Interviewer: The target is a carboxypeptidase regulatory-like domain-containing protein from Blastopirellula.

Its sequence is: MPKTNFTNRKPLCSAARSSLWVCGLLAFAGCGGSTYDVAPVKGQVTLDGEPIPQTSVMFLPDSGRPAVAITDEQGNYELAYTRDSRGAPPGIYRVEISTAALLSFPKPSDEKFPARYNTETELVYEVKDEINLIDFHLQKK

The starting minibinder is: SEEEEEALAKAFEELMKKGLDKEEAKKRIVDFVKKLGVPEAFDFVDFLFDELPEEDSDGMRSVIFLLYRYLRRLLRRRRR

Backbone model:
Amino acid sequence: MPKTNFTNRKPLCSAARSSLWVCGLLAFAGCGGSTYDVAPVKGQVTLDGEPIPQTSVMFLPDSGRPAVAITDEQGNYELAYTRDSRGAPPGIYRVEISTAALLSFPKPSDEKFPARYNTETELVYEVKDEINLIDFHLQKK
Amino acid sequence: SEEEEEALAKAFEELMKKGLDKEEAKKRIVDFVKKLGVPEAFDFVDFLFDELPEEDSDGMRSVIFLLYRYLRRLLRRRRR
Repeated sequence: MPKTNFTNRKPLCSAARSSLWVCGLLAFAGCGGSTYDVAPVKGQVTLDGEPIPQTSVMFLPDSGRPAVAITDEQGNYELAYTRDSRGAPPGIYRVEISTAALLSFPKPSDEKFPARYNTETELVYEVKDEINLIDFHLQKK
Repeated sequence: SEEEEEALAKAFEELMKKGLDKEEAKKRIVDFVKKLGVPEAFDFVDFLFDELPEEDSDGMRSVIFLLYRYLRRLLRRRRR
């Protein structure tokens, strides 16, 4: 029998929205001056100035695992990389932003965002070895 | 490799239509990742399905669509 599955990591009972004051413990880990293997990335998604909830944000690297998030009720997101880490490794990413729960595939008629932000994305961003605040203020036109 | 992209699109369209439960959908996607020869995708597949509640059909569609886009990008990168 395998001794562990691939998920022998700590439970994430403190899902970002319910354990905000526990963030102080993470600050203690930063005192060592460690470089981020996975750098935090968060921000807001708006479309024509309106924050859009239930929007998927995917940071796609040239190689390796993507980082993803779904926006909350205020259009805010925080990337998740693994169960144990939030953000994305430093590097250059293409970003796809689309409606999270599309009704049909491959005809996404419920898609709120123009193709230049998802299937034909023109969004390219650098994740730096620091806390990254990246907002997406997108336009329909 | 464009044939692979078409096979990917057809396989994922079928997944979306069948209404499979979480375990069945994951098994099919894992098998497809094996066929494509992109083992770096396994951890991401596991992560997305582990975060997905059992009875969340909207979440299931989101996971399938995200994986489709990711795998498509892996296939395109491999051709370059």

The structures and outcomes discussed here are computed predictions, not measurements.

If the binder acquires E13F, which direction does binding move?

Designer: Downward, the prediction says. Binder E13, in helix 1, rests against target F105, while phenylalanine finds no steady partner. Neighbouring binder F12 also loses target F105. The starting sequence remains the working design.

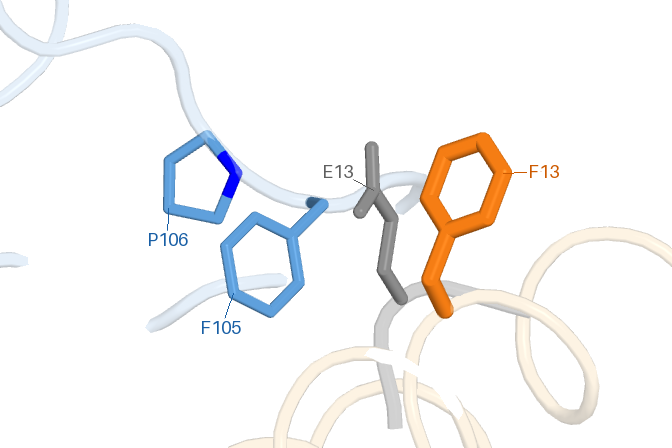
Binder mutation E13F near target F105 and P106, with the old side chain gray, the new one orange and target residues blue. Each close-up shows one of several predicted models, with close polar atoms joined by dashes; the text follows the consensus of the predictions, so the two can differ.

Interviewer: Is the D46Y and Y68V mutant an improvement?

Designer: No, it's a large predicted step backward, with no reliable placement on the target. Binder D46 has no steady contact, but Y68, in helix 4, lies against target F105. Losing that tyrosine ring may be the cost, though either mutation could contribute.

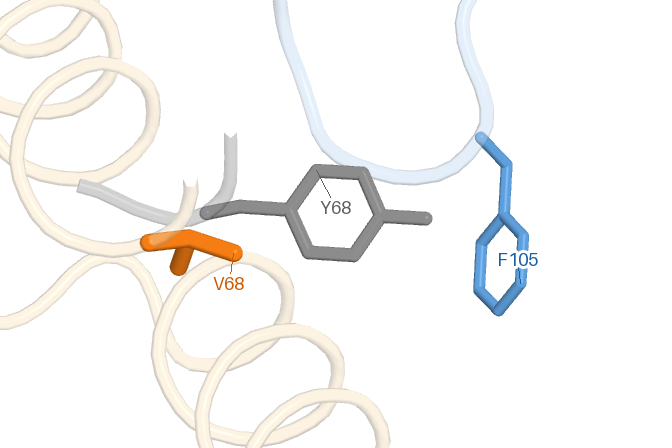
Binder mutation Y68V near target F105.

Interviewer: Is the binder improved by Y70K?

Designer: It appears not; predicted binding worsens sharply. Binder Y70 covers target L60 and P66, and with lysine no convincing complex emerges. A flexible, charged side chain probably suits that nonpolar patch poorly.

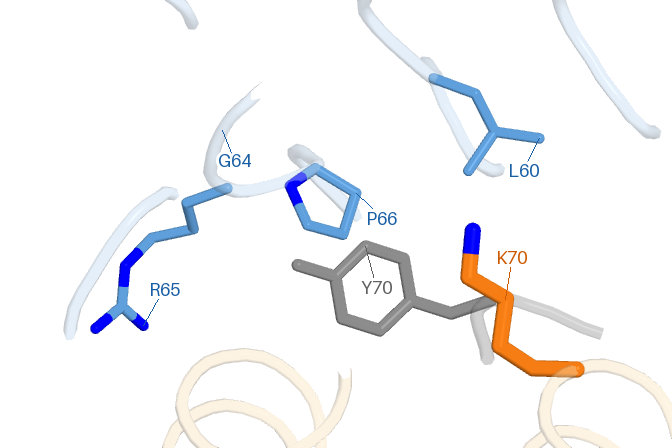
Binder mutation Y70K near target L60, R65 and P66.

Interviewer: Do F12W and F44S impair binding?

Designer: Yes, modelled binding is impaired. Binder F12 touches target F105, and binder F44, in helix 3, sits on target P66 and V68. The mutant's placement is uncertain, so I can't separate enlarging one ring from removing the other.

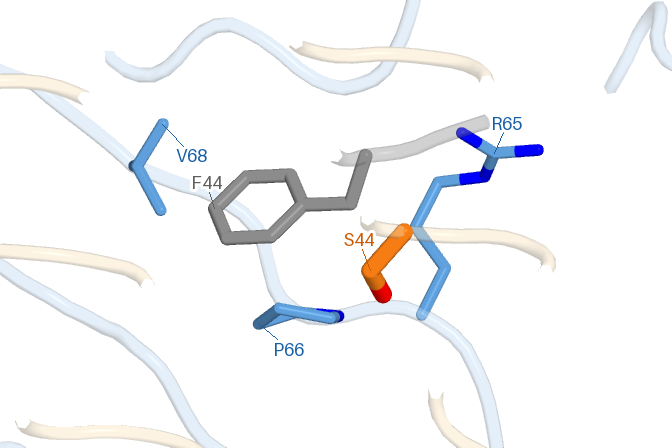
Binder mutation F44S near target R65, P66 and V68.

Interviewer: Would F44L with R61H make binding worse or better?

Designer: Worse, by prediction, and again without a dependable pose. Binder R61, in helix 4, only grazes target L102 and L103. Leucine stays hydrophobic but may not replace a flat ring over target P66 and V68, although the histidine could also matter.

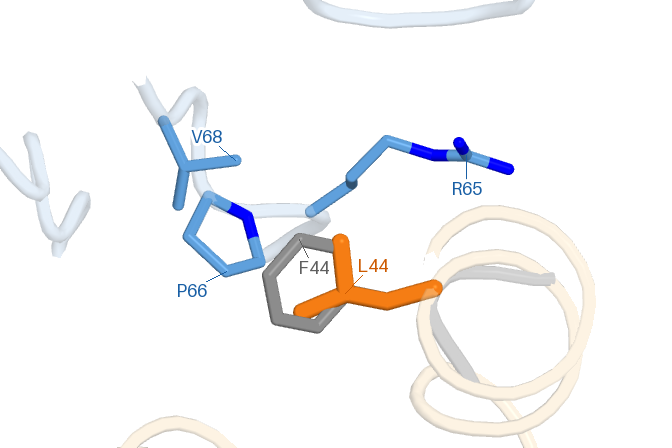
Binder mutation F44L near target R65, P66 and V68, with the mutant laid onto the earlier design's pose.

Interviewer: If the working design acquires M16L and F65L, where does binding go?

Designer: Upward, in the prediction. Binder L16 keeps methionine's contact with target F105. Binder L65, in helix 4, keeps target L102 and F105 and adds A101. Binder R69 gains a hydrogen bond to the target T99 backbone but loses its salt bridge to target E96, and binder S62 loses its hydrogen bond to target A101. The leucines may fit this hydrophobic loop better, and both carry forward.

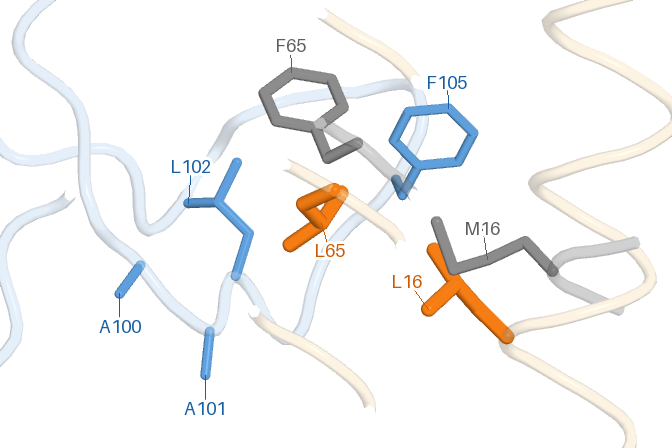
Binder mutations F65L and M16L near target A101, L102 and F105.

Interviewer: Is the R61Q and S62A mutant an improvement on that?

Designer: No, it's predicted to be on par. Binder R61 now touches target A101 and hydrogen-bonds to the L102 backbone, while binder S62 touches target A100. Both replacements merely brush the target. New contacts, including a salt bridge from binder R69 to target E111, may compensate. Neither mutation is kept.

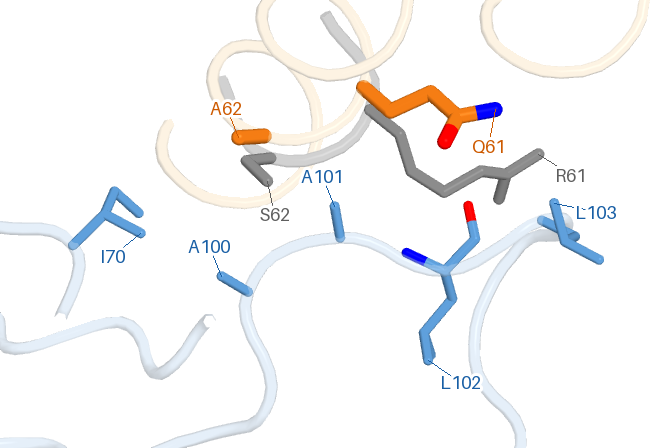
Binder mutations R61Q and S62A near target A100, A101 and L102.

Interviewer: Is the binder improved by R61S with R72Y?

Designer: It appears not; computed binding falls steeply. Serine gives up binder R61's hold on target A101 and L102, and tyrosine loses binder R72's contact with target T119. Helix 4 thus loses two attachments, which plausibly depend on arginine's reach.

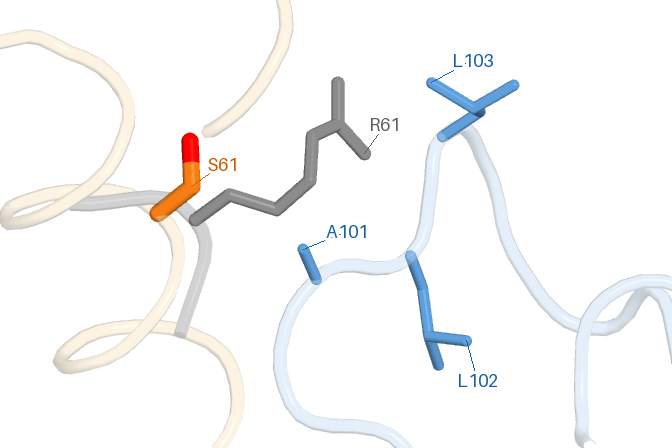
Binder mutation R61S near target A101, L102 and L103.

Interviewer: Do F44W and L48V impair binding?

Designer: Yes, severely in the prediction, leaving no trustworthy pose. Tryptophan may be too bulky where binder F44 meets target P66 and V68. Binder L48 hardly reaches target V68, but valine, a poorer helix former, could unsettle helix 3.

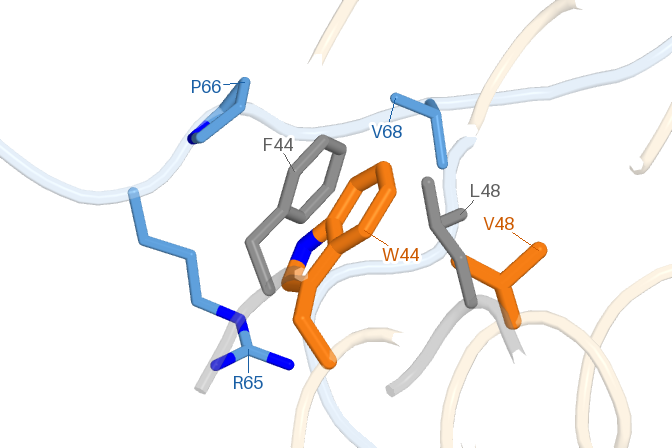
Binder mutations F44W and L48V near target R65, P66 and V68.

Interviewer: Would R73H make binding worse or better?

Designer: Better, as modelled. Binder R73, in helix 4, lies on target L60 but brings its positive charge close to target R94. Histidine, shorter and mostly neutral, keeps the leucine contact and probably relieves the repulsion. It joins the working design.

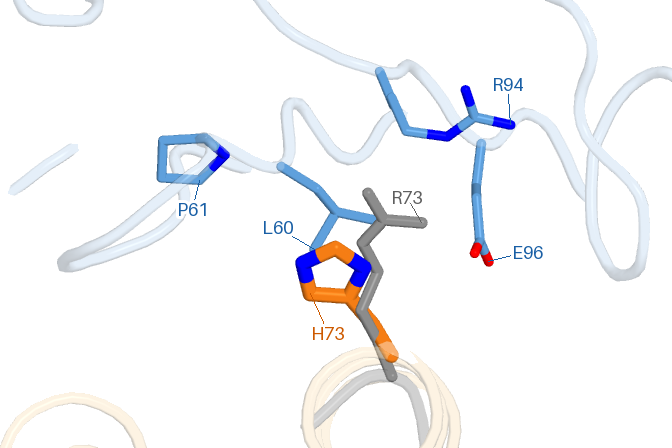
Binder mutation R73H near target L60, R94 and E96.

Interviewer: With E13S and Y68L, which way does binding move?

Designer: Far downward, the prediction suggests. Binder E13 touches target F105 and P106, and binder Y68 also meets target F105. Neither replacement holds a contact, and binder F12 and L16 lose target F105 too. The cluster around that ring seems to depend on its members supporting one another.

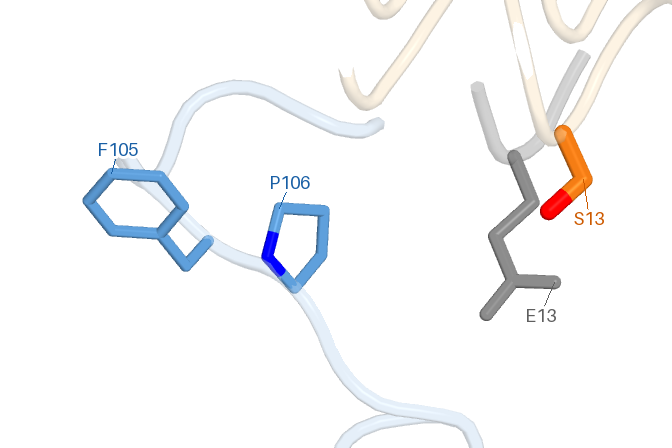
Binder mutation E13S near target F105 and P106.

Interviewer: Is the F47M and H73D mutant an improvement?

Designer: No, it's a major predicted setback. Binder F47, in helix 3, spans target R65, A80, Y81 and T82, of which methionine retains only T82. Binder D73 puts a negative charge near target E96. Lost packing and repulsion may both contribute.

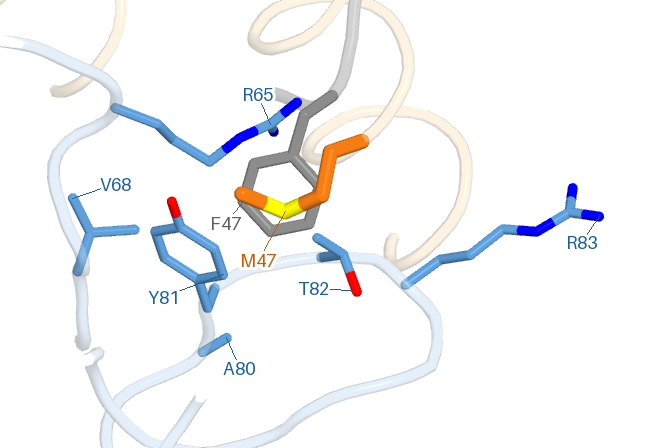
Binder mutation F47M near target R65, A80, Y81 and T82.

Interviewer: Is the binder improved by A9L and R69P?

Designer: Apparently not; modelled binding is far worse. Binder A9 scarcely reaches target F105 and P106, whereas leucine meets target L102 in a shifted pose. Proline touches target M58 but forfeits binder R69's hydrogen bonds to target S98 and T99, and probably distorts helix 4.

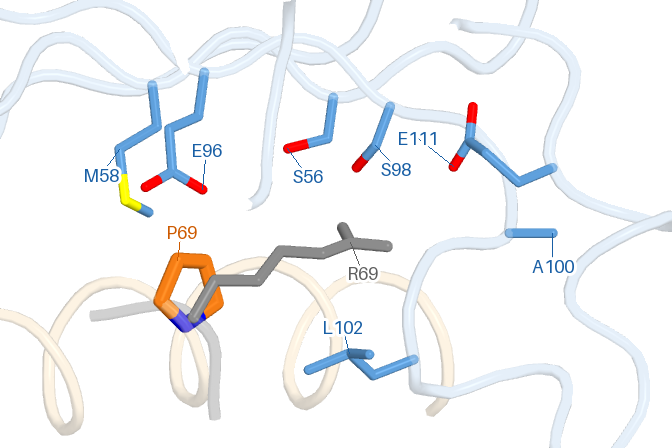
Binder mutation R69P near target M58, E96 and S98.

Interviewer: Do S62I and R77L impair binding?

Designer: No, they improve predicted binding. Binder S62 touches only target A100, while isoleucine also reaches target I70 and A101, plausibly burying more nonpolar surface. Binder L77 stays against target D62 without arginine's hydrogen bond to its backbone. Binder F44 and R69 also gain contact with target M58. The mutations share the credit, and both carry forward.

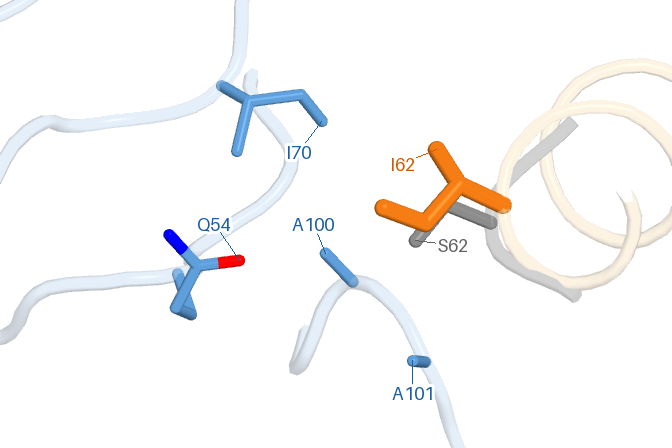
Binder mutation S62I near target I70, A100 and A101.

Interviewer: Would D50E make binding worse or better?

Designer: Neither, by prediction. Both acids at this helix 3 position only skim target R83, so the extra length seems to add nothing. The working design keeps D50.

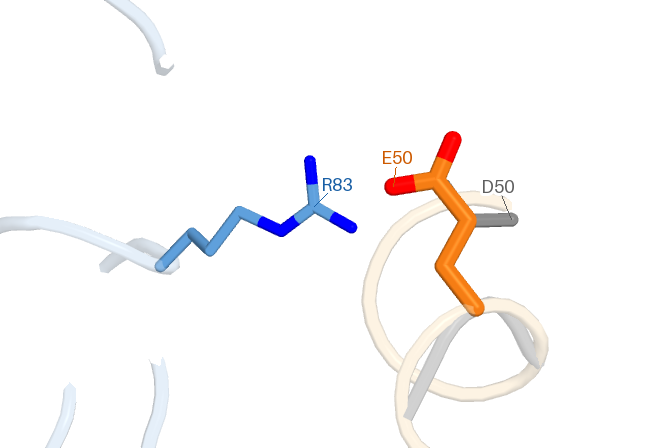
Binder mutation D50E near target R83, with the old binder laid onto the new pose.

Interviewer: If the working design acquires L66F and Y70W, where does binding move?

Designer: Downward, as computed. Binder L66 touches target M58, and phenylalanine adds target S56, V68 and I70. Binder Y70 touches target P66, and tryptophan adds target L60 and R65. Binder F44 loses target M58, which might reflect crowding, but the contacts don't readily explain the decline.

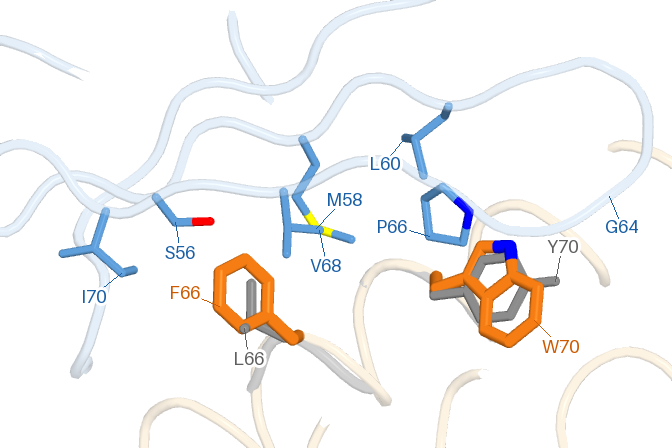
Binder mutations L66F and Y70W near target M58, L60, P66 and V68.

Interviewer: Is the Y70F mutant an improvement?

Designer: No, predicted binding is level. Either ring rests on target P66, suggesting that the hydroxyl contributes little. The working design retains tyrosine.

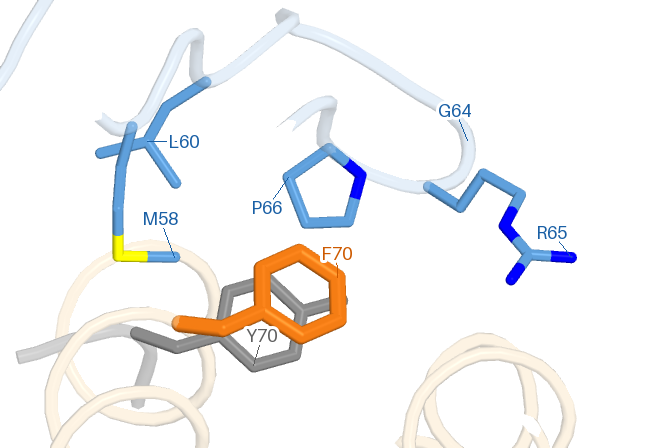
Binder mutation Y70F near target M58, L60 and P66.

Interviewer: Is the binder improved by F12V and F44Y?

Designer: It appears not; expected binding worsens. Binder V12 still touches target F105, but binder Y44 trades target M58 and V68 for R65, keeping P66. Its hydroxyl may suit the nonpolar patch poorly, though the smaller valine could share the blame. Binder A9 also loses target P106, and binder R61 loses target A101.

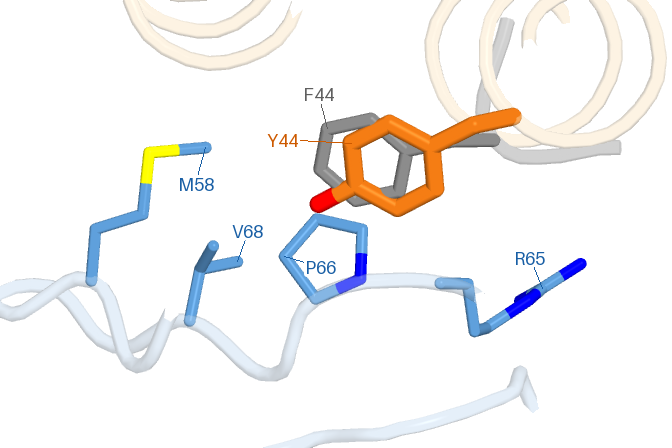
Binder mutation F44Y near target M58, R65, P66 and V68.

Interviewer: Which design comes out best overall?

Designer: The one carrying M16L, S62I, F65L, R73H and R77L. It is predicted to bind far better than the start, with a confidently modelled interface.

Its sequence is: SEEEEEALAKAFEELLKKGLDKEEAKKRIVDFVKKLGVPEAFDFVDFLFDELPEEDSDGMRIVILLLYRYLRHLLRLRRR

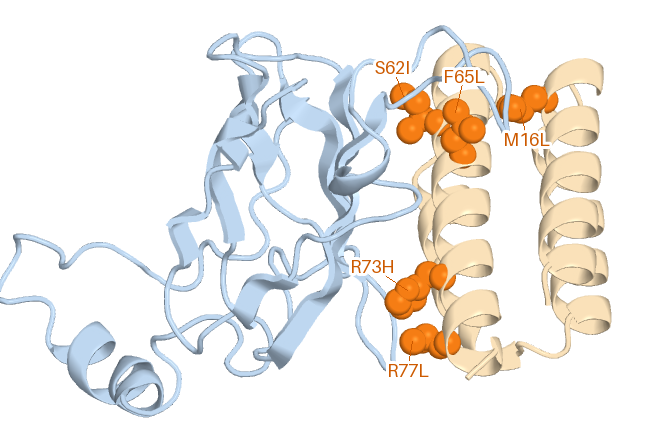
The final complex, with the target pale blue, the binder pale orange and side chains that differ from the start as orange spheres.

Interviewer: What does this target want from a binder?

Designer: The predictions favor hydrophobic side chains along the target's A100 to P106 loop: binder F12, L16, L65 and Y68 around target F105, and binder I62 against target A100 and A101. Over target M58, P66 and V68, they favor binder F44, L66 and either tyrosine or phenylalanine at 70, with binder F47 nearby on target R65 and T82. Every replacement of binder F44 fares worse, though always alongside another mutation.

They also favor long polar side chains on helix 4. Binder R61 and R69 hydrogen-bond to the target's loop backbone, while binder R72 and R76 form salt bridges with target E96 and E120, respectively. Binder position 73, near both target R94 and E96, seems best served by a mostly neutral residue.

The changes to avoid, with most evidence coming from paired mutations, are stripping contacts from target F105, enlarging binder 66 and 70 together, placing charge at binder 70 or 73, and putting proline in helix 4.